The target is a DUF211 domain-containing protein, possibly a single domain of it.

Target sequence: MSGGDEPLLRRVVLDVDAPSELEIIKLANELGRIKGVAAVYVKVEETDVGVLGLRIVMEGSIDFNEIRRVIEVNGAVIRSIDEVSVGEYILKG

The site is largely acidic. It centers on a strand carrying Glu45, Glu46, Thr47 and Asp48, which ends in a loop at Val49 and Gly50. The stretches from Asp17 to Ile24 and from Gly75 to Arg79 also contribute. The binder is an antibody Fv.

Starting design: VH: QVQLVQSGAEVKKPGSSVKVSCKASGGDISRMSIHWVRQAPGQGLEWMGGINLFLGRLDYNQRFKGRVTITADESTSTAYMELSSLRSEDTAVYYCARLPSVDLDGSGTSYWGQGTLVTVSS VL: DIVMTQTPLSLSVTPGQPASISCRSSQSLLNNLLKNDLHWYLQKPGQSPQLLIYFASNRFSGVPDRFSGSGSGTDFTLKISRVEAEDVGVYYCMQTLNRLVTFGQGTKLEIK

Backbone model:
Amino acid sequence: MSGGDEPLLRRVVLDVDAPSELEIIKLANELGRIKGVAAVYVKVEETDVGVLGLRIVMEGSIDFNEIRRVIEVNGAVIRSIDEVSVGEYILKG
Amino acid sequence: QVQLVQSGAEVKKPGSSVKVSCKASGGDISRMSIHWVRQAPGQGLEWMGGINLFLGRLDYNQRFKGRVTITADESTSTAYMELSSLRSEDTAVYYCARLPSVDLDGSGTSYWGQGTLVTVSS
Amino acid sequence: DIVMTQTPLSLSVTPGQPASISCRSSQSLLNNLLKNDLHWYLQKPGQSPQLLIYFASNRFSGVPDRFSGSGSGTDFTLKISRVEAEDVGVYYCMQTLNRLVTFGQGTKLEIK
């Protein structure tokens, strides 16, 4: 990392509420197209009427603002950021 | 566990409004969709609308033509349903409910309030 | 609106005999997760509705195994293998697809 740059995310775990109309395969593919993404994992953990509770795990070298933008464009909301890793390795928490 | 506790019975005159409360005891209303369902005497169940605070979603049954207002107060974990321009046909038991959902452990979940009788009479 | 049609609207059953209630929707209830957004409730006299079956075939916690749900798409069935006195009440199917909730008309079950 050069001086003056914000570090990119190596790993992030998100808890996301999404409209039930959202196709999760489409969301996973859109997240996977973000520059620097190596892997995307999306799991439906909860459901409510009209709502999917998703666990999203991403690894790579990723600008978090791009993750948020893709999630929000799909009508979803980040409920919490549960895990974050930056730097050269992913440490076990 | 989670209980939905509603405000007490009300007697109202035609043309007035009623506001029924629904408190989520043992749970957080911001983490669930809350729906309102009514039942007139001897009749079936009729959905009125629902709210999900986290997605900022609010859905109404168009049959009520804007007479229903659903709100929630996160700080008190309480949802509200207000029905305006009351008519005698609005006499019913009003329920708040969390409709069938699946929790983190894969189990199904659903809660109903005890119901609130609203009587509209001259 | 998705219209839910229950048949029969009234059912009188001898104790120990089976019962079957049909629910049809005006459109498929299969959602994007390939689950059917169709649920069954029992409302016993003087009580709030209680969940029996969720997502067409899953028995809710505490519901006896004599209750079962089946079907997919537009046609669903609730079966009671052996009706007991405590099963008296009104049975409703309910759909939750697309955030607009609708109920069937109800099926009143009585003991002969």

Binder residues carry H: or L: for the heavy or light chain and are numbered sequentially along each chain; target residues have no prefix. All structures and outcomes here come from computation, not experiment. Each step is compared with the parent, the best design up to that point.

## Step 1: H:Leu104

H:Leu104→Ser is favored by the calculation and enters the parent. In CDR-H3, leucine lies against Glu45 and Glu46, while serine touches only Glu45. A small polar group probably suits this charged surface better than a hydrophobic one.

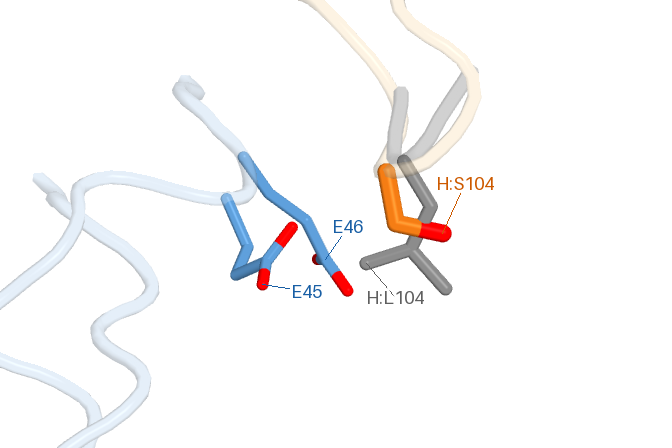
H:Leu104→Ser beside Glu45 and Glu46, with the old side chain gray, the new one orange and target residues blue. The close-ups each come from a single predicted structure, whose polar contacts are dashed; the discussion ignores those that don't recur across predictions.

## Step 2: H:Asp103

H:Asp103→Arg leaves the prediction about level and is not kept. Aspartate only grazes Glu45 and Glu46, whereas arginine forms a salt bridge with Glu46, as H:Arg98 now does. Hydrogen bonds lost at Thr47 and Val49 may offset these gains.

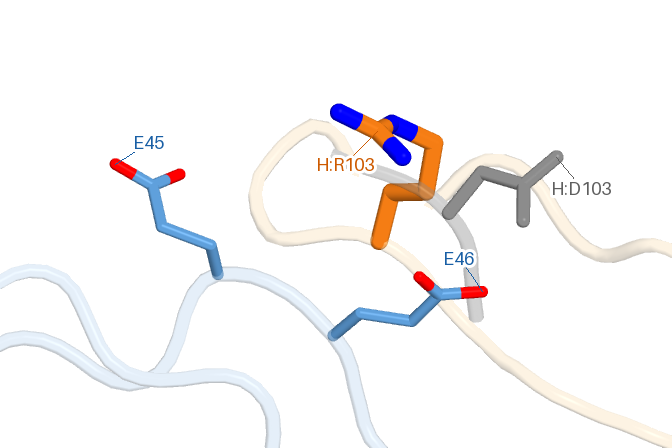
H:Asp103→Arg with Glu45 and Glu46.

## Step 3: H:Asn52 and H:Asp103

H:Asn52→His + H:Asp103→Arg is expected to give a stronger binder, and both mutations carry forward. In CDR-H2, histidine rests on Asp17 and Val51, where asparagine hardly reaches Val51. H:Arg103 stays peripheral, while H:Arg98 and H:Ser101 engage Glu46. Since the arginine alone is neutral, the histidine's fuller fit likely matters, by itself or in combination.

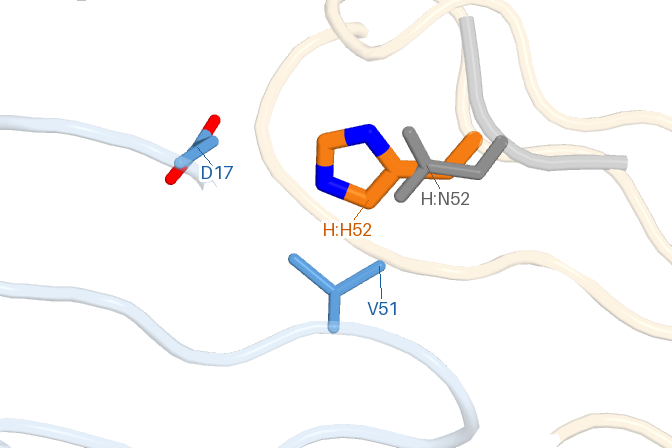
H:Asn52→His with Asp17 and Val51.

## Step 4: H:Phe54

With H:Phe54→Tyr, predicted binding is essentially unchanged, so the parent stays. Phenylalanine covers Val77, Ile78 and Arg79, and tyrosine retains only Arg79. The exact seating of the ring appears to matter little.

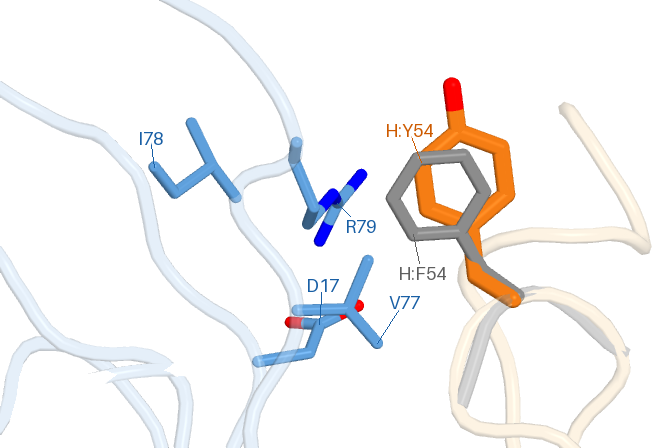
H:Phe54→Tyr with Asp17, Val77, Ile78 and Arg79.

## Step 5: H:Ser33 and H:Arg57

H:Ser33→Glu + H:Arg57→Tyr is strongly disfavored and is dropped. The CDR-H1 serine hydrogen-bonds to the Val49 backbone and, through its own backbone, to Asp48. Glutamate loses both bonds and brings negative charge close to Asp48. Tyrosine keeps the arginine's contact with Pro19 but gives up its Glu21 salt bridge and Gly50 hydrogen bond. Either mutation could contribute.

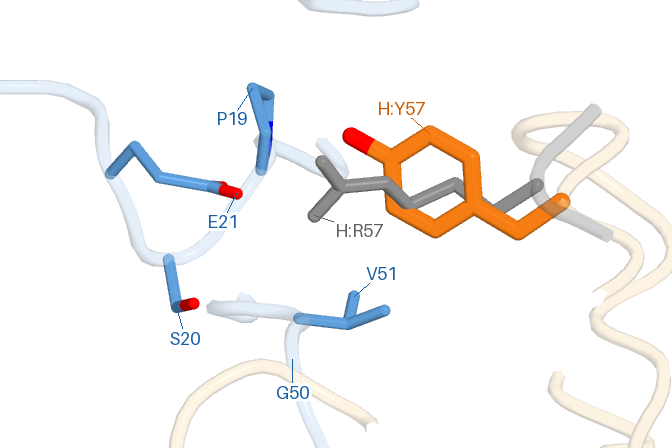
H:Arg57→Tyr with Pro19, Glu21 and Gly50.

## Step 6: L:Thr96

A much weaker binder is expected from L:Thr96→Arg, so threonine remains. This CDR-L3 residue sits against Val49. Arginine keeps that contact and adds hydrogen bonds to Thr47 and the Asp48 backbone, while L:Phe55 leaves Thr47. The contacts do not explain so large a penalty, though crowding is possible.

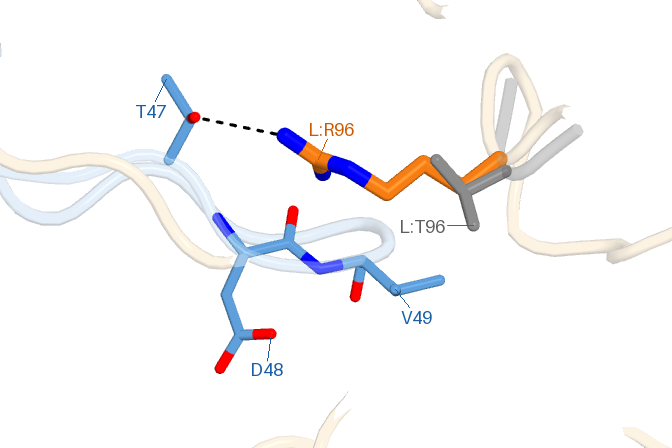
L:Thr96→Arg with Thr47, Asp48 and Val49.

## Step 7: L:Phe55 and L:Asn98

The calculation is indifferent to L:Phe55→His + L:Asn98→Gly, and neither is retained. Histidine loses most of the phenylalanine's contact with Thr47. Glycine skims Ser20, Glu21 and Gly50, where asparagine has no lasting partner. Neither original side chain seems essential, although opposing effects could cancel.

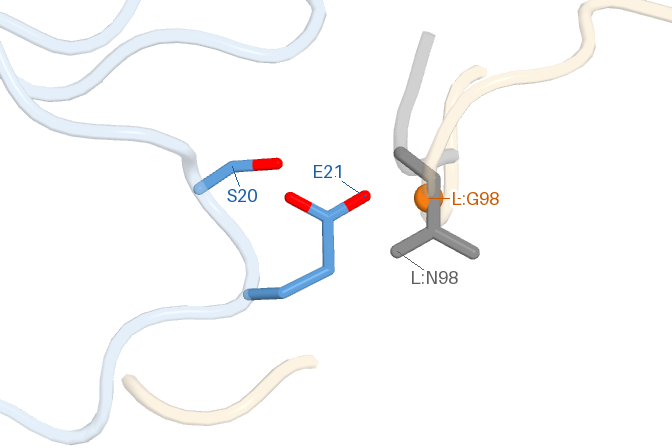
L:Asn98→Gly with Ser20 and Glu21.

## Step 8: H:His35

H:His35→Leu is disfavored and set aside. Both side chains touch Val49, and L:Phe55 loses Thr47, but the contacts offer no clear cause. The histidine's shape or polarity may help organize the surface around Val49.

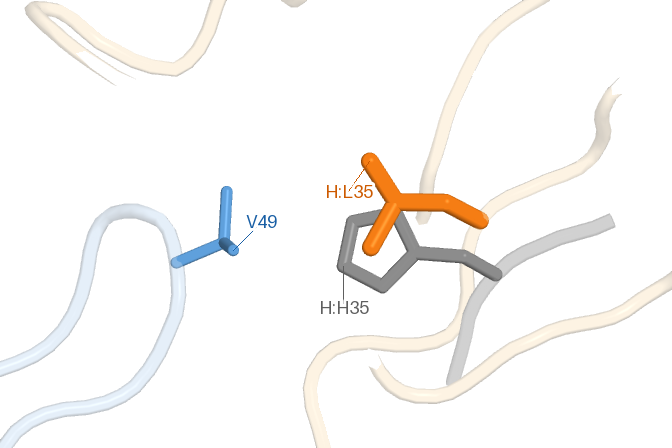
H:His35→Leu with Val49.

## Step 9: H:Ser33

H:Ser33→Arg is expected to weaken binding, and serine stays. The hydrogen bonds to Asp48 and Val49 survive, so lost contacts are not the explanation. Read alongside step 5, this suggests that a long side chain of either charge fits poorly here.

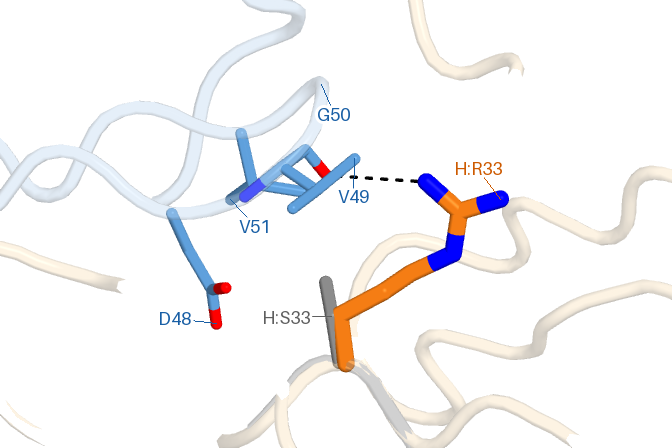
H:Ser33→Arg with Asp48, Val49, Gly50 and Val51.

## Step 10: H:Arg57

H:Arg57→Asn ranks alongside the parent and does not replace it. Asparagine gives up Pro19 and the Glu21 salt bridge but still hydrogen-bonds to the Gly50 backbone. The salt bridge therefore looks dispensable. The backbone bond, absent with tyrosine, may count for more.

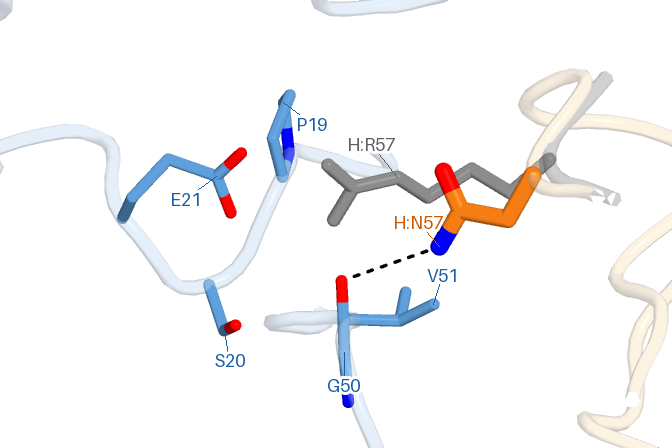
H:Arg57→Asn with Pro19, Glu21 and Gly50.

## Step 11: H:Arg31 and L:Asn32

H:Arg31→Lys + L:Asn32→Leu makes no appreciable computed difference and is not adopted. Lysine, like arginine, lies against Arg79 despite their shared charge. In CDR-L1, leucine trades a hydrogen bond to the Ser20 backbone for contact with Glu21, perhaps an even exchange.

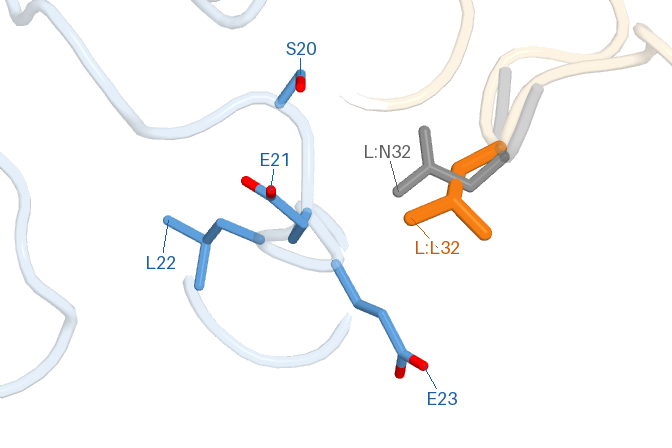
L:Asn32→Leu with Ser20, Glu21, Leu22 and Glu23.

## Step 12: H:Arg98 and H:Ser104

H:Arg98→Glu + H:Ser104→Tyr is heavily disfavored, leaving the parent in place. Salt bridges to Glu46 and Asp48 give way to a negative charge beside Asp48. Tyrosine reaches Lys43 and keeps the backbone pairing that serine has with Glu45 in this parent, but loses the side-chain hydrogen bond. Charge reversal is a plausible cause, though the mutations are not tested separately.

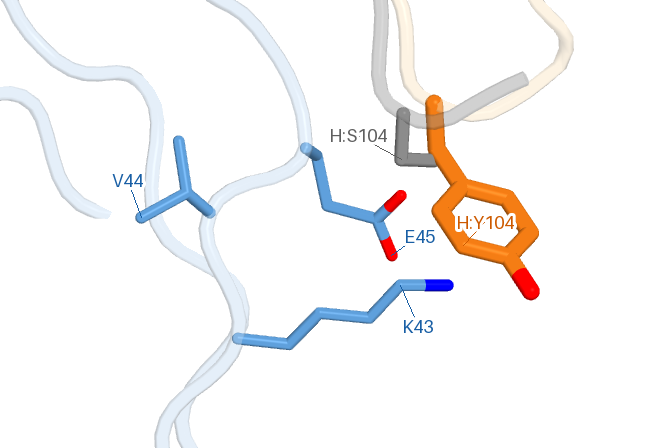
H:Ser104→Tyr with Lys43, Val44 and Glu45.

## Step 13: H:Gly108

H:Gly108→Ala is neutral in the calculation and is left out. Neither residue makes lasting contact with the target, so the added methyl group presumably has little bearing on the interface.

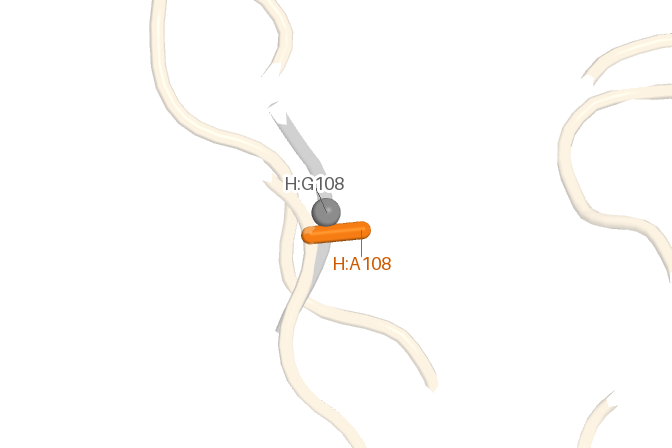
H:Gly108→Ala, with no target residue near enough to show.

## Step 14: H:Ser101

The H:Ser101→Arg variant is expected to be a far weaker binder and is discarded. Serine hydrogen-bonds to Glu46 and lies against Asp48. Arginine forms salt bridges with Asp17, Glu46 and Asp48, but also approaches Arg79. Meanwhile, H:Ser33 loses its hydrogen bonds and H:Arg98 loses Glu46. The bulky side chain seems to gain its partners at its neighbors' expense.

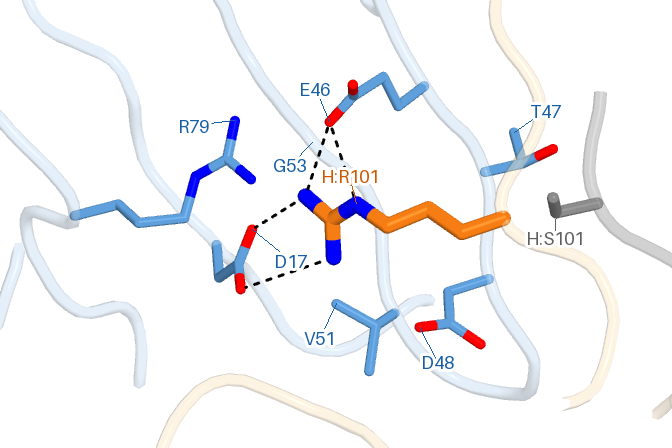
H:Ser101→Arg with Asp17, Glu46, Asp48 and Arg79.

## Step 15: H:Arg98 and L:Asn98

H:Arg98→Asn + L:Asn98→Gln is sharply disfavored, and both are rejected. H:Asn98 scarcely reaches Asp48, and the arginine's salt bridges vanish. The light-chain position has no stable contact before or after. As in step 12, losing the positive charge is a likely explanation, but no variant isolates it.

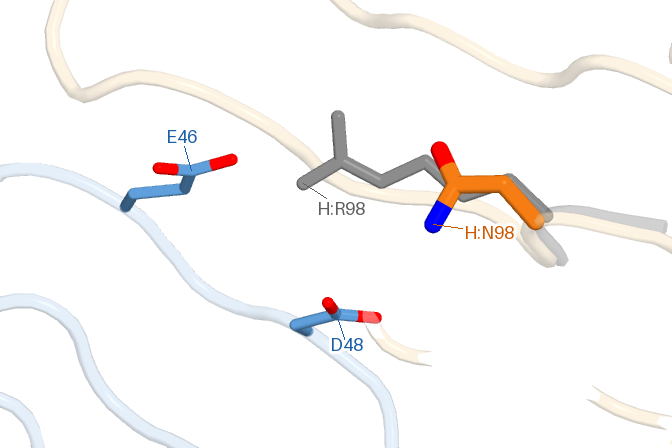
H:Arg98→Asn with Glu46 and Asp48.

## Step 16: H:Arg31

After H:Arg31→Gln, expected binding is much the same, and the parent stands. Glutamine keeps the contact with Arg79 while removing the like charge, which suggests that this repulsion costs little.

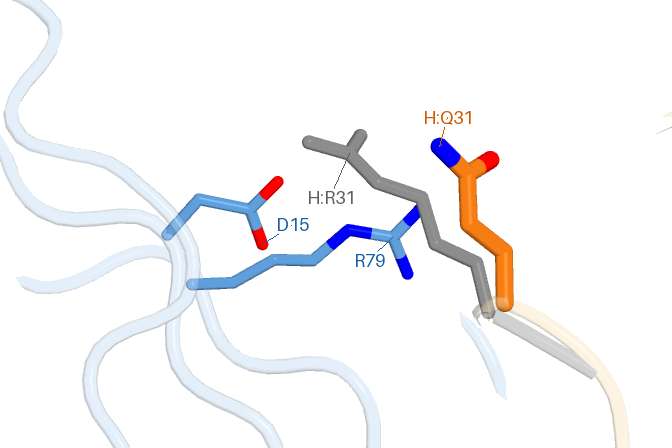
H:Arg31→Gln with Asp15 and Arg79.

## Step 17: L:Arg99

L:Arg99→Gly is favored and joins the parent. This CDR-L3 arginine pairs with Glu21 in the starting design, but by now only brushes Glu21, Val49 and Gly50. Glycine also makes little contact, while L:Asn98 settles against Glu21 and H:Arg57 shifts from Pro19 toward Gly50. Removing an underused side chain may let these neighbors fit better, even though H:Ser101 loses its bond to Glu46.

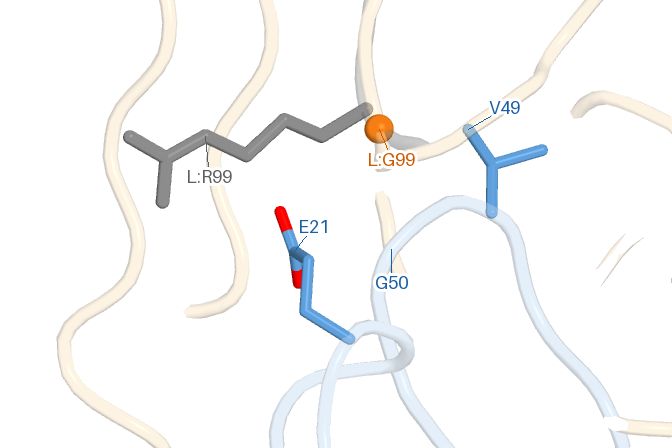
L:Arg99→Gly with Glu21, Val49 and Gly50.

## Step 18: H:Ser101

H:Ser101→Asp is neither favored nor disfavored, so serine is retained. Serine touches Asp48, and aspartate touches both Glu46 and Asp48 despite matching their charge. Together with step 14, this suggests that size matters more than charge here.

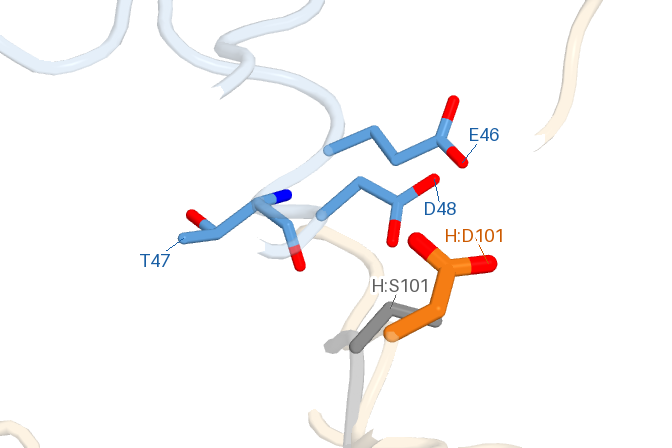
H:Ser101→Asp with Glu46, Thr47 and Asp48.

## Resulting design

The best design comes from step 17 and carries H:Asn52→His + H:Asp103→Arg + H:Leu104→Ser + L:Arg99→Gly. It is expected to be a much stronger binder than the start, and its interface is predicted with confidence.

Final sequence: VH: QVQLVQSGAEVKKPGSSVKVSCKASGGDISRMSIHWVRQAPGQGLEWMGGIHLFLGRLDYNQRFKGRVTITADESTSTAYMELSSLRSEDTAVYYCARLPSVRSDGSGTSYWGQGTLVTVSS VL: DIVMTQTPLSLSVTPGQPASISCRSSQSLLNNLLKNDLHWYLQKPGQSPQLLIYFASNRFSGVPDRFSGSGSGTDFTLKISRVEAEDVGVYYCMQTLNGLVTFGQGTKLEIK

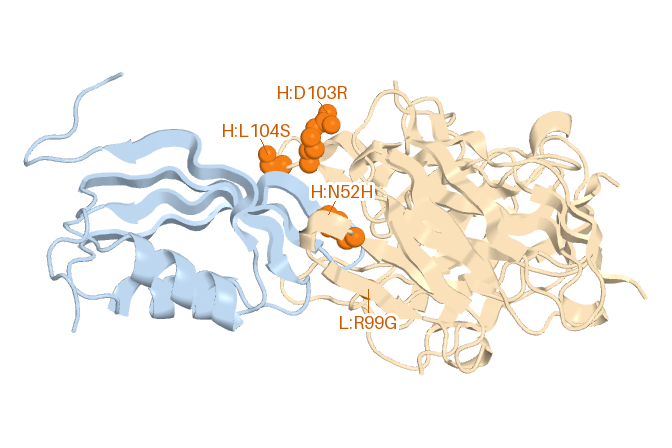
The final complex, with the target pale blue, the binder pale orange and side chains that differ from the start as orange spheres.

## What this target wants

The predictions favor a close fit along Glu45 to Val49. H:Arg98 supplies positive charge to Glu46 and Asp48, the small H:Ser33 hydrogen-bonds to Asp48 and Val49, and H:His35 and L:Thr96 flank Val49. The CDR-H3 backbone pairs with Thr47 and Glu45 through H:Val102 and H:Ser104, where serine is preferred to leucine. Nearby, H:His52, H:Phe54 and H:Leu55 cover the surface around Asp17 and Val51, and glycine is preferred to arginine at L:99.

The calculations disfavor arginine at H:33, H:101 and L:96, leucine at H:35, and both variants that replace H:Arg98. They tolerate moderate changes at H:31, H:54 and H:57. Although the site is acidic, added positive charge brings no predicted gain by itself, and compact side chains fare better at the central positions where it is tried.